# A nanobody against the strands and C-terminal helix of a BrnT toxin

The surface covered by this nanobody lay on a bacterial toxin of the BrnT family. It comprised a stretch of β-strands and, beside them, the end of the helix near the toxin's C terminus.

Target sequence: MECEWNPAKNDSNIAHHGIDFEDARRIFDGLVLERIDDRFDYGEERIIAIGVVDGRELYVVYTMREERRRIISARRVTRYEREAYYQALGG

Starting nanobody: EVQLQASGGGLVQAGGSLRLSCAASGRTSNIYATAWFRQAPGKEREFVTAIIVEGGWASYTDSVKGRFTISRDNAKNTVYLEMNSLKPEDTAVYYCATVGKERGGMGSSPERYDYWGQGTQVTVSS

A model of the two together, with the target as the first chain:
Amino acid sequence: MECEWNPAKNDSNIAHHGIDFEDARRIFDGLVLERIDDRFDYGEERIIAIGVVDGRELYVVYTMREERRRIISARRVTRYEREAYYQALGG
Amino acid sequence: EVQLQASGGGLVQAGGSLRLSCAASGRTSNIYATAWFRQAPGKEREFVTAIIVEGGWASYTDSVKGRFTISRDNAKNTVYLEMNSLKPEDTAVYYCATVGKERGGMGSSPERYDYWGQGTQVTVSS
């Protein structure tokens, strides 16, 4: 499944989080945990994914556009999120 | 101490949809995660997807990503599998299984899961 994004959003994400969406997309090549982002009514379904790329655990928010993932933001996980991710994998 | 009832299987044409249910009873407050496995004739039981009942985090095997969605209704102690864009390769008996909070985890190995439901047959025709 391919990914896409708004280049301006990617530039902002690099400036604020140090994460390039081109790197973040690679979490989907491995084991990811996902859930629906229900923190707000975004007018669309947003999905939170946690996965690992190059030894770094990333928290990626995306939405589905047809059969492509549109990445909205990416950051490193918190300590709590990292612990939950590895607990889900069996520990 | 946990009983699982899988239902919702049936015969559907390729490209169609089905929704499976896994209703849990007994000591349901101890459930950490619920998984769906499937087994086609002559094959080993294979992991499809799982969900952590608290928090709703889910994982999917590659072949169903974007087509299948797992969800839960904790008030009903029920986990659902919404299957869309079904293919003949999805034909199998689907089983749900749970792992308790004592062990945790939602790995892809059947041995990680403590309680199993009876299967429900899904048949996808061309």
């Amino acid at each position: 499944m391919e990914c896409e994004w708004n280049p301006a959003k990617n530039d902002s994400n690099i400036a604020h989080h140090g994460i390039d969406f081109e790197d973040a997309r690679r979490i989907f090549d491995g084991l990811v945990l996902e859930r629906i982002d229900d923190r707000f009514d975004y007018g669309e379904e947003r999905i939170i994914a946690i996965g690992v790329v190059d030894g770094r655990e990333l928290y990626v928010v995306y939405t589905m556009r047809e059969e492509r993932r549109r990445i909205i933001s990416a950051r490193r996980v918190t300590r709590y999120e990292r612990e939950a991710y590895y607990q889900a994998l069996g520990g | 101490e946990v009983q699982l009832q899988a239902s919702g299987g049936g015969l559907v044409q390729a490209g169609g949809s089905l929704r499976l249910s896994c209703a849990a009873s007994g000591r349901t407050s101890n459930i950490y995660a619920t998984a769906w496995f499937r087994q086609a004739p002559g094959k080993e039981r294979e992991f499809v997807t799982a969900i952590i009942v608290e928090g709703g985090w889910a994982s999917y095997t590659d072949s169903v990503k974007g087509r299948f969605t797992i969800s839960r209704d904790n008030a009903k102690n029920t986990v659902y599998l919404e299957m869309n864009s079904l293919k003949p390769e999805d034909t199998a008996v689907y089983y749900c299984a749970t792992v308790g909070k004592e062990r945790g985890g939602m790995g892809s190995s059947p041995e990680r899961y403590d309680y199993w439901g009876q299967g429900t047959q899904v048949t996808v025709s061309s």

Residues are numbered sequentially along each chain, without an antibody numbering scheme. Every structure was predicted, and each verdict on binding was computed from those models rather than measured.

At the start, the binder's CDR2 lay along target residues L33 to R35, while CDR1 and CDR3 met the helix at Q87 and A88. Each trial made one mutation in the parent, meaning the best design up to that point, and was judged against it.

## CDR2 and the strand face

Trial 1 made W57Q in CDR2, replacing a tryptophan that rested on target L33, E34, R35, I48 and I50. Predicted binding was far weaker, and the glutamine variant could not be placed on the target with confidence. A smaller, polar amide was probably a poor substitute for an indole spread across leucine and isoleucines.

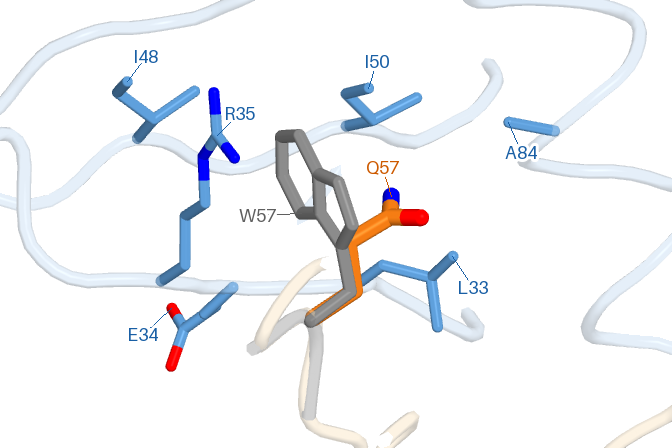
W57Q laid onto the parent's pose near target L33, E34, R35, I48 and I50, with the old side chain gray, the new one orange and target residues blue. Here and below, any dashes link polar atoms that lie close in one sampled model; the text counts only contacts that most of the models share.

In trial 2, S59R changed a CDR2 serine that only grazed target L31, V32 and L33. Predicted affinity rose, and this design became the parent. The arginine reached target L89, and binder K65 gained a hydrogen bond to the backbone of target G30, although binder Y32 and I52 lost their packing on the helix. The long aliphatic stem of arginine likely supplied a contact that serine was too short to make.

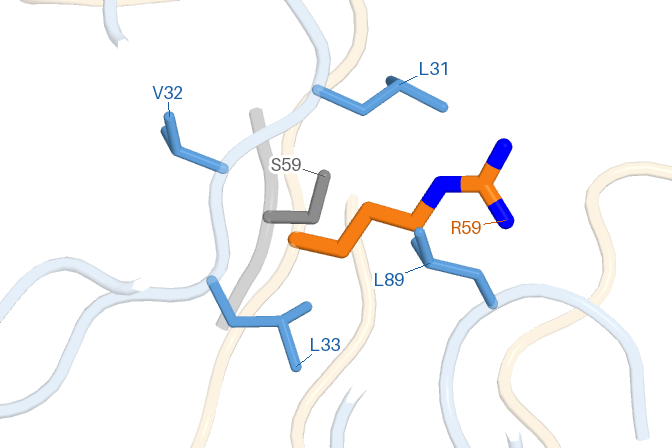
S59R with target L31, V32, L33 and L89.

Trial 3 put W57N into this parent, removing the indole from target L33 to R35, I48 and I50. The mutation was computed to be highly unfavorable, with no reliable pose. Asparagine is shorter still than glutamine and presumably left the same nonpolar patch uncovered.

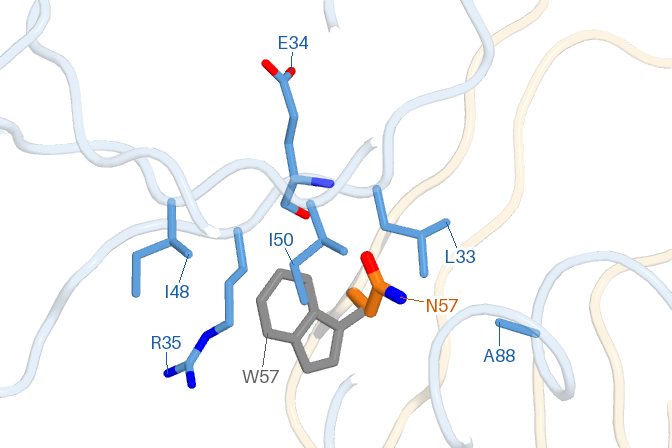
W57N laid onto the parent's pose, with target L33, E34, R35, I48 and I50.

Next door, binder A58 formed a main-chain hydrogen bond with the backbone of target E34, and trial 4 tested A58L. It was predicted to destabilize the complex severely. The backbone bond survived and the leucine added packing on E34, so the contacts did not account for the loss. A branched hydrocarbon may have been an awkward neighbor for the glutamate.

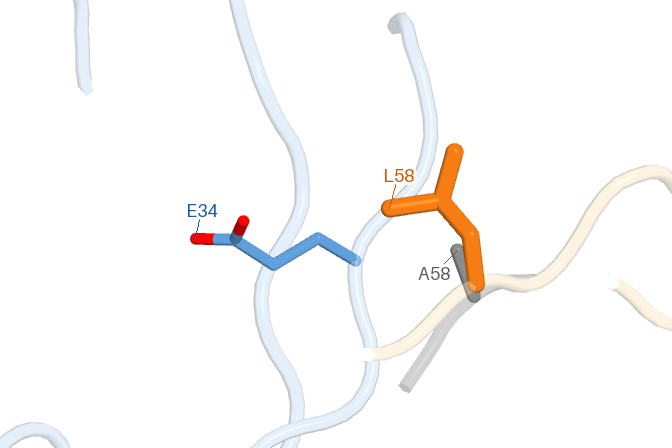
A58L beside target E34.

## CDR3 and the helix end

Trial 5 made M106F in CDR3, where the methionine's backbone was hydrogen-bonded to that of target A88. Predicted affinity fell steeply, and no dependable binding mode emerged. Both side chains are hydrophobic, which suggested a problem of shape: a rigid ring may not have fitted where a slender, flexible chain did.

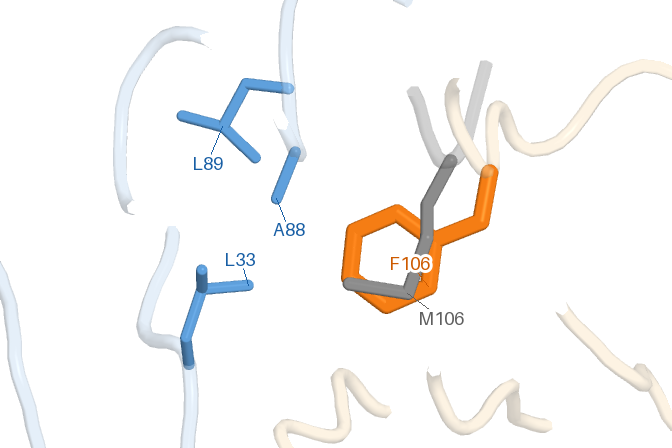
M106F with target L33, A88 and L89.

The preceding glycine lightly touched target Q87, A88 and G91, and trial 6 changed it with G105S. Predicted binding was stronger, so the serine joined R59 in the parent. It only brushed target Q87, A88 and G90, and the bond from binder K65 to target G30 disappeared. Nothing in these contacts explained the gain, though replacing glycine may have usefully restricted the loop's flexibility.

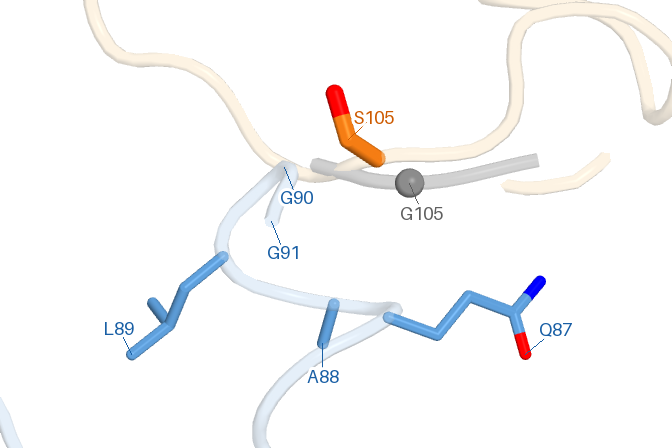
G105S against target residues Q87 to G91.

## CDR2 along the strand edge

Trial 7 introduced G56P at a binder glycine that skimmed target E34 and R35. This was computed to be strongly unfavorable. The proline made the same faint contacts, but binder R59 came away from target L89. Proline cannot adopt many of the backbone angles open to glycine, and it may have distorted the turn leading into W57.

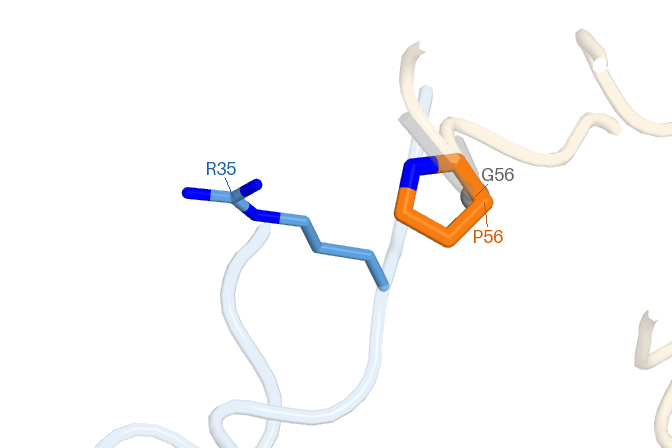
G56P near target R35.

With R59E, trial 8 reversed the charge of the binder arginine lying against target L89. Predicted binding became much weaker, and the placement of the nanobody was uncertain. Glutamate is shorter and would plausibly have brought a carboxylate close to nonpolar target residues. Whether length or charge mattered more could not be separated.

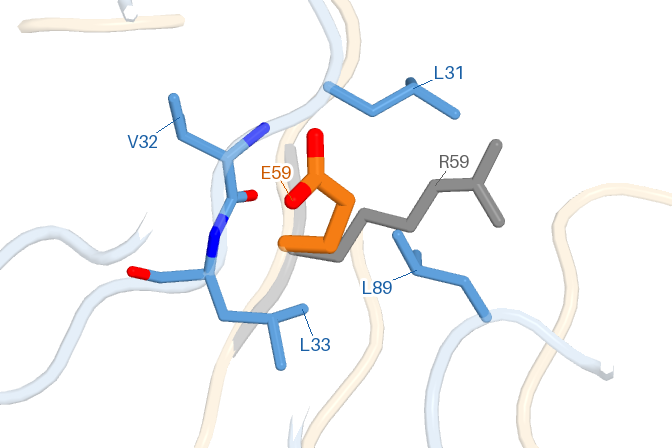
R59E laid onto the parent's pose, with target L31, V32, L33 and L89.

Trial 9 was A58I, at the binder alanine whose backbone paired with target E34. Predicted affinity fell, though less steeply than it had with leucine. Isoleucine preserved the backbone bond and added no packing. β-branched residues generally suit strands, which may have softened the penalty, but the contacts gave no clear cause for it.

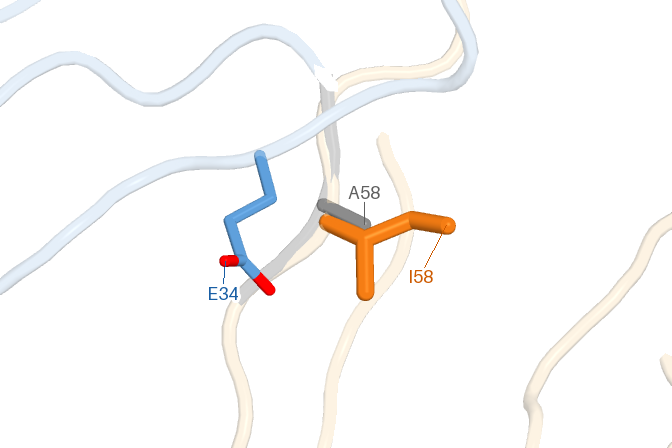
A58I beside target E34.

In trial 10, G55K placed a long side chain on a CDR2 residue whose backbone was hydrogen-bonded to target R35. Predicted binding was essentially unchanged, and the parent kept its glycine. The lysine retained that bond and formed another with target Y80. An exposed bond from a flexible side chain competes with water, and it may have earned little more than it cost.

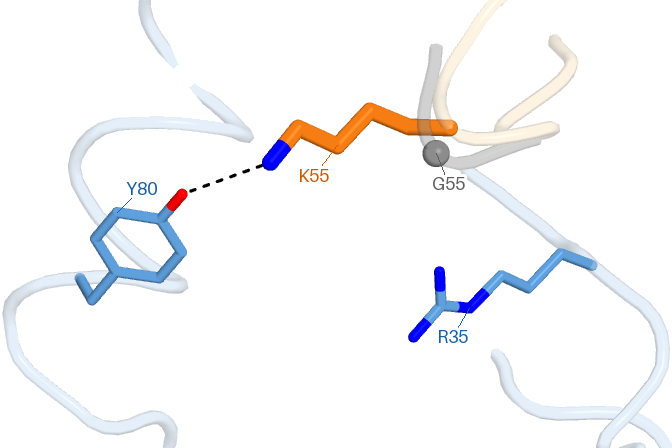
G55K with target R35 and Y80.

## CDR1 at the helix, CDR2 at the strands

Trial 11 made Y32R in CDR1, where the tyrosine in the current parent lay against target Q87. The mutation was predicted to destabilize the complex greatly. Arginine made only glancing contact with target Q87 and A88; binder I52 settled onto A88, while R59 left L89. The tyrosine ring may have both presented a flat face to the helix and supported the neighboring loops.

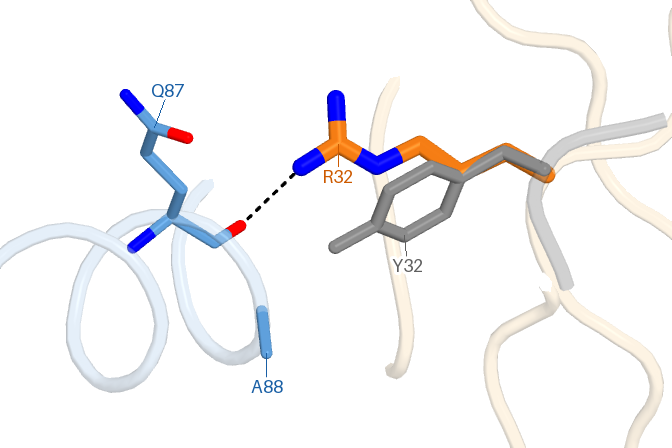
Y32R with target Q87 and A88.

Trial 12 repeated W57N, now in the parent carrying S105, again taking the tryptophan off target L33 to R35, I48 and I50. Once more predicted affinity dropped sharply and no convincing pose was found. The improvement in CDR3 apparently could not make up for the missing indole.

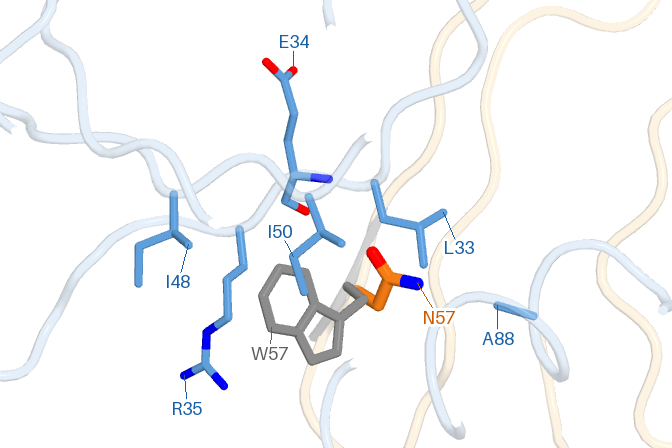
W57N laid onto the S105 parent's pose, with target L33, E34, R35, I48 and I50.

Trial 13 tested A58Y at the binder's main-chain link to target E34. The change was computed to be favorable and was carried forward with R59 and S105. Tyrosine kept the backbone bond and packed against both E34 and R35 of the target. A flat ring with a polar tip can lie along the stems of charged residues, which probably suited this site better than the branched hydrocarbons had.

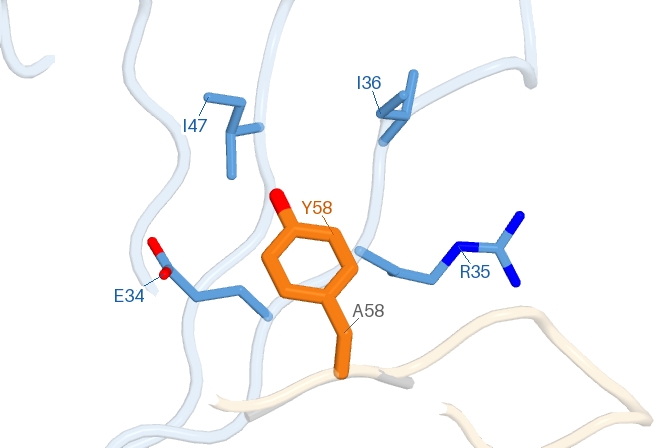
A58Y with target E34, R35, I36 and I47.

Y58L, in trial 14, exchanged that tyrosine, with its backbone bond and its packing on target E34 and R35, for leucine. Predicted binding was much weaker. Leucine held on to E34 but lost R35, and binder K65 came close to the like-charged target R69. Repulsion may have contributed, but leucine had also fared badly against alanine, so the side chain itself seemed ill suited to the position.

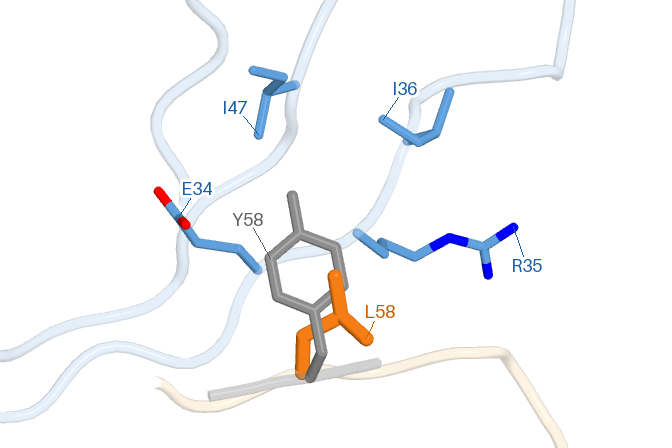
Y58L with target E34, R35, I36 and I47.

## The loops around the target's C terminus

Trial 15 made G107D at a CDR3 glycine that was scarcely in contact with target A88. The mutation was computed to be neutral and was not retained. Aspartate merely brushed target A88 and G90, suggesting a peripheral position where a carboxylate could remain in solvent.

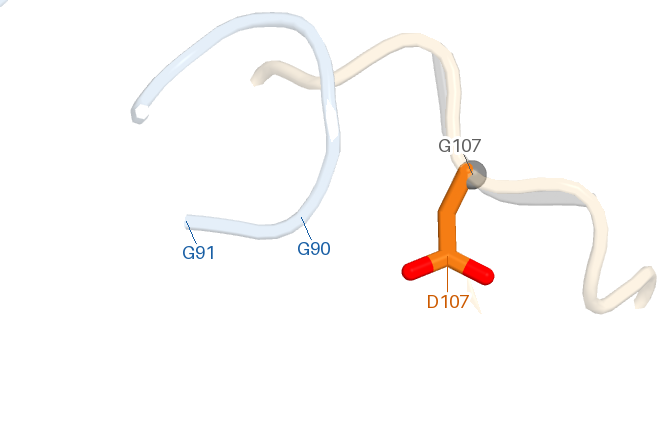
G107D near target G90 and G91.

In trial 16, G104F added a ring to another CDR3 glycine, this one just touching target Q87. Predicted affinity fell a long way. The phenylalanine packed on Q87 and binder M106 gained packing on target L33 and A88, but binder Y32 lost its contact with Q87. The ring may have displaced the tyrosine, or the loop may have needed glycine's conformational freedom here.

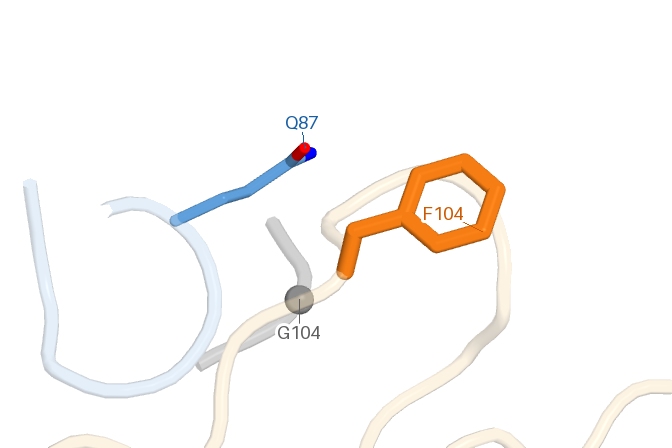
G104F beside target Q87.

Trial 17 tried S105D on the binder serine, which in this parent lay loosely by target Q87, A88 and G91. Predicted binding held about level, and serine stayed. Aspartate packed on target A88 and G90, and the backbone of binder G104 bonded to target Q87, while Y32 lost its packing there. These changes may have offset one another, and the position appeared to accept either small polar residue.

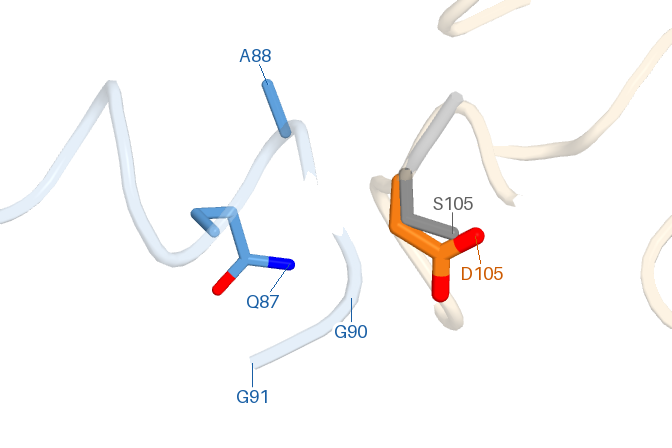
S105D with target Q87, A88, G90 and G91.

Trial 18 made Y32H, putting a smaller ring in place of the CDR1 tyrosine on target Q87. It was computed to be very unfavorable. Histidine made no consistent contact with the target, although binder M106 packed on L33 and A88 and binder R112 bonded to the backbone of G90. Since S59R and S105D had each lost the Y32 contact without a penalty, the tyrosine probably had a further role, perhaps in shaping the binder's loops.

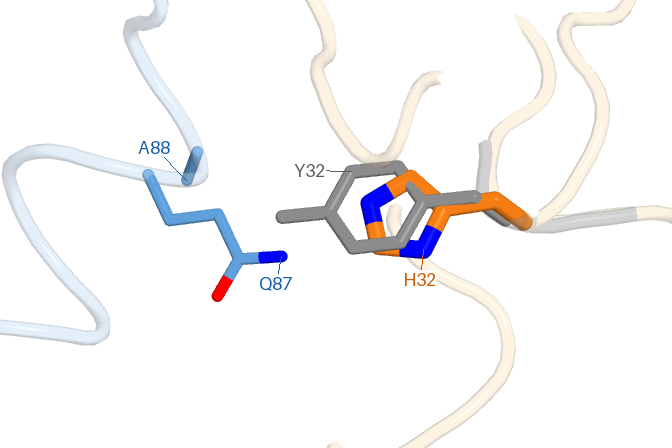
Y32H with target Q87 and A88.

In trial 19, M106S shortened the CDR3 methionine whose backbone bonded to target A88. Predicted binding was weaker, and the parent stood. Serine paired its backbone with that of target Q87 and also bonded to the A88 backbone. Elsewhere, binder I52 packed on A88, R59 packed on L33, and the G104 backbone bonded to Q87. The extra contacts evidently did not compensate, perhaps because methionine filled nonpolar space near target L33 and A88, where it had packed in several other models.

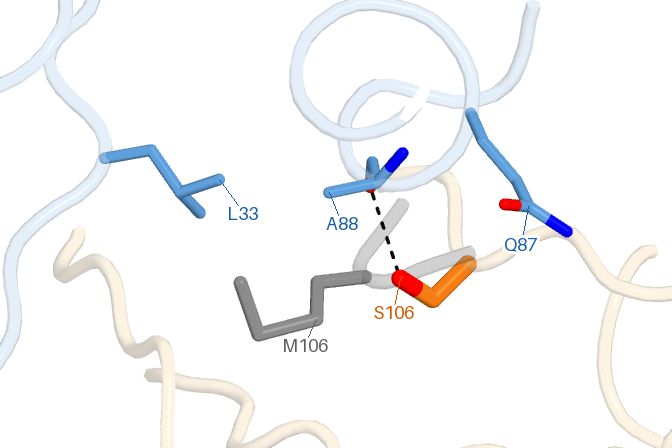
M106S with target L33, Q87 and A88.

## The whole interface

The best design was the one from trial 13, carrying A58Y, S59R and G105S. Its predicted binding was far stronger than that of the starting nanobody, and its interface was modelled with confidence.

Final nanobody: EVQLQASGGGLVQAGGSLRLSCAASGRTSNIYATAWFRQAPGKEREFVTAIIVEGGWYRYTDSVKGRFTISRDNAKNTVYLEMNSLKPEDTAVYYCATVGKERGSMGSSPERYDYWGQGTQVTVSS

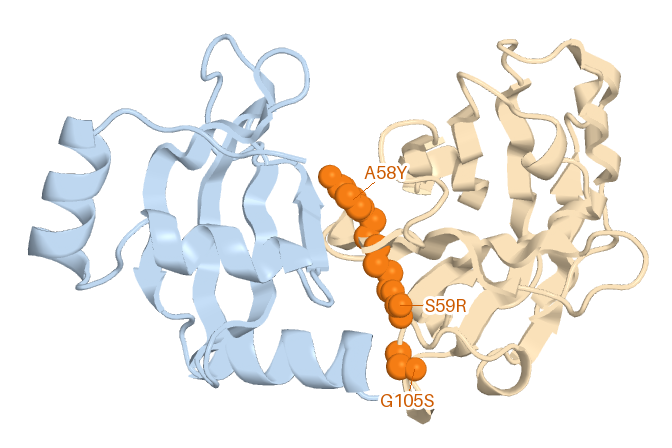
The final complex, with the target pale blue, the binder pale orange and the side chains at binder positions 58, 59 and 105 shown as orange spheres.

On the strands, the predictions favored a broad aromatic side chain at binder position 57, with tryptophan covering target L33, E34, R35, I48 and I50. Backbone hydrogen bonds ran from binder G55 to target R35 and from Y58 to E34. Position 58 did best with tyrosine lying over E34 and R35, and position 59 with arginine reaching across to target L89.

At the helix end, the models favored tyrosine at binder position 32 against target Q87, a small polar residue at 105, and flexible methionine at 106 with its backbone bonded to target A88. Binder R112 also rested on target G91, though it was never varied. Lysine at 55 and aspartate at 105 or 107 were tolerated without predicted benefit.

The predictions argued against polar amides at binder position 57, leucine or isoleucine at 58, glutamate at 59, and arginine or histidine at 32. They also favored keeping glycine over proline at 56 and over phenylalanine at 104, and avoiding both a rigid ring and a short polar side chain at 106. Added contacts alone were a poor guide, and the computed preference was for side chains whose shape suited the site while the CDR2 backbone stayed paired with the target's strand.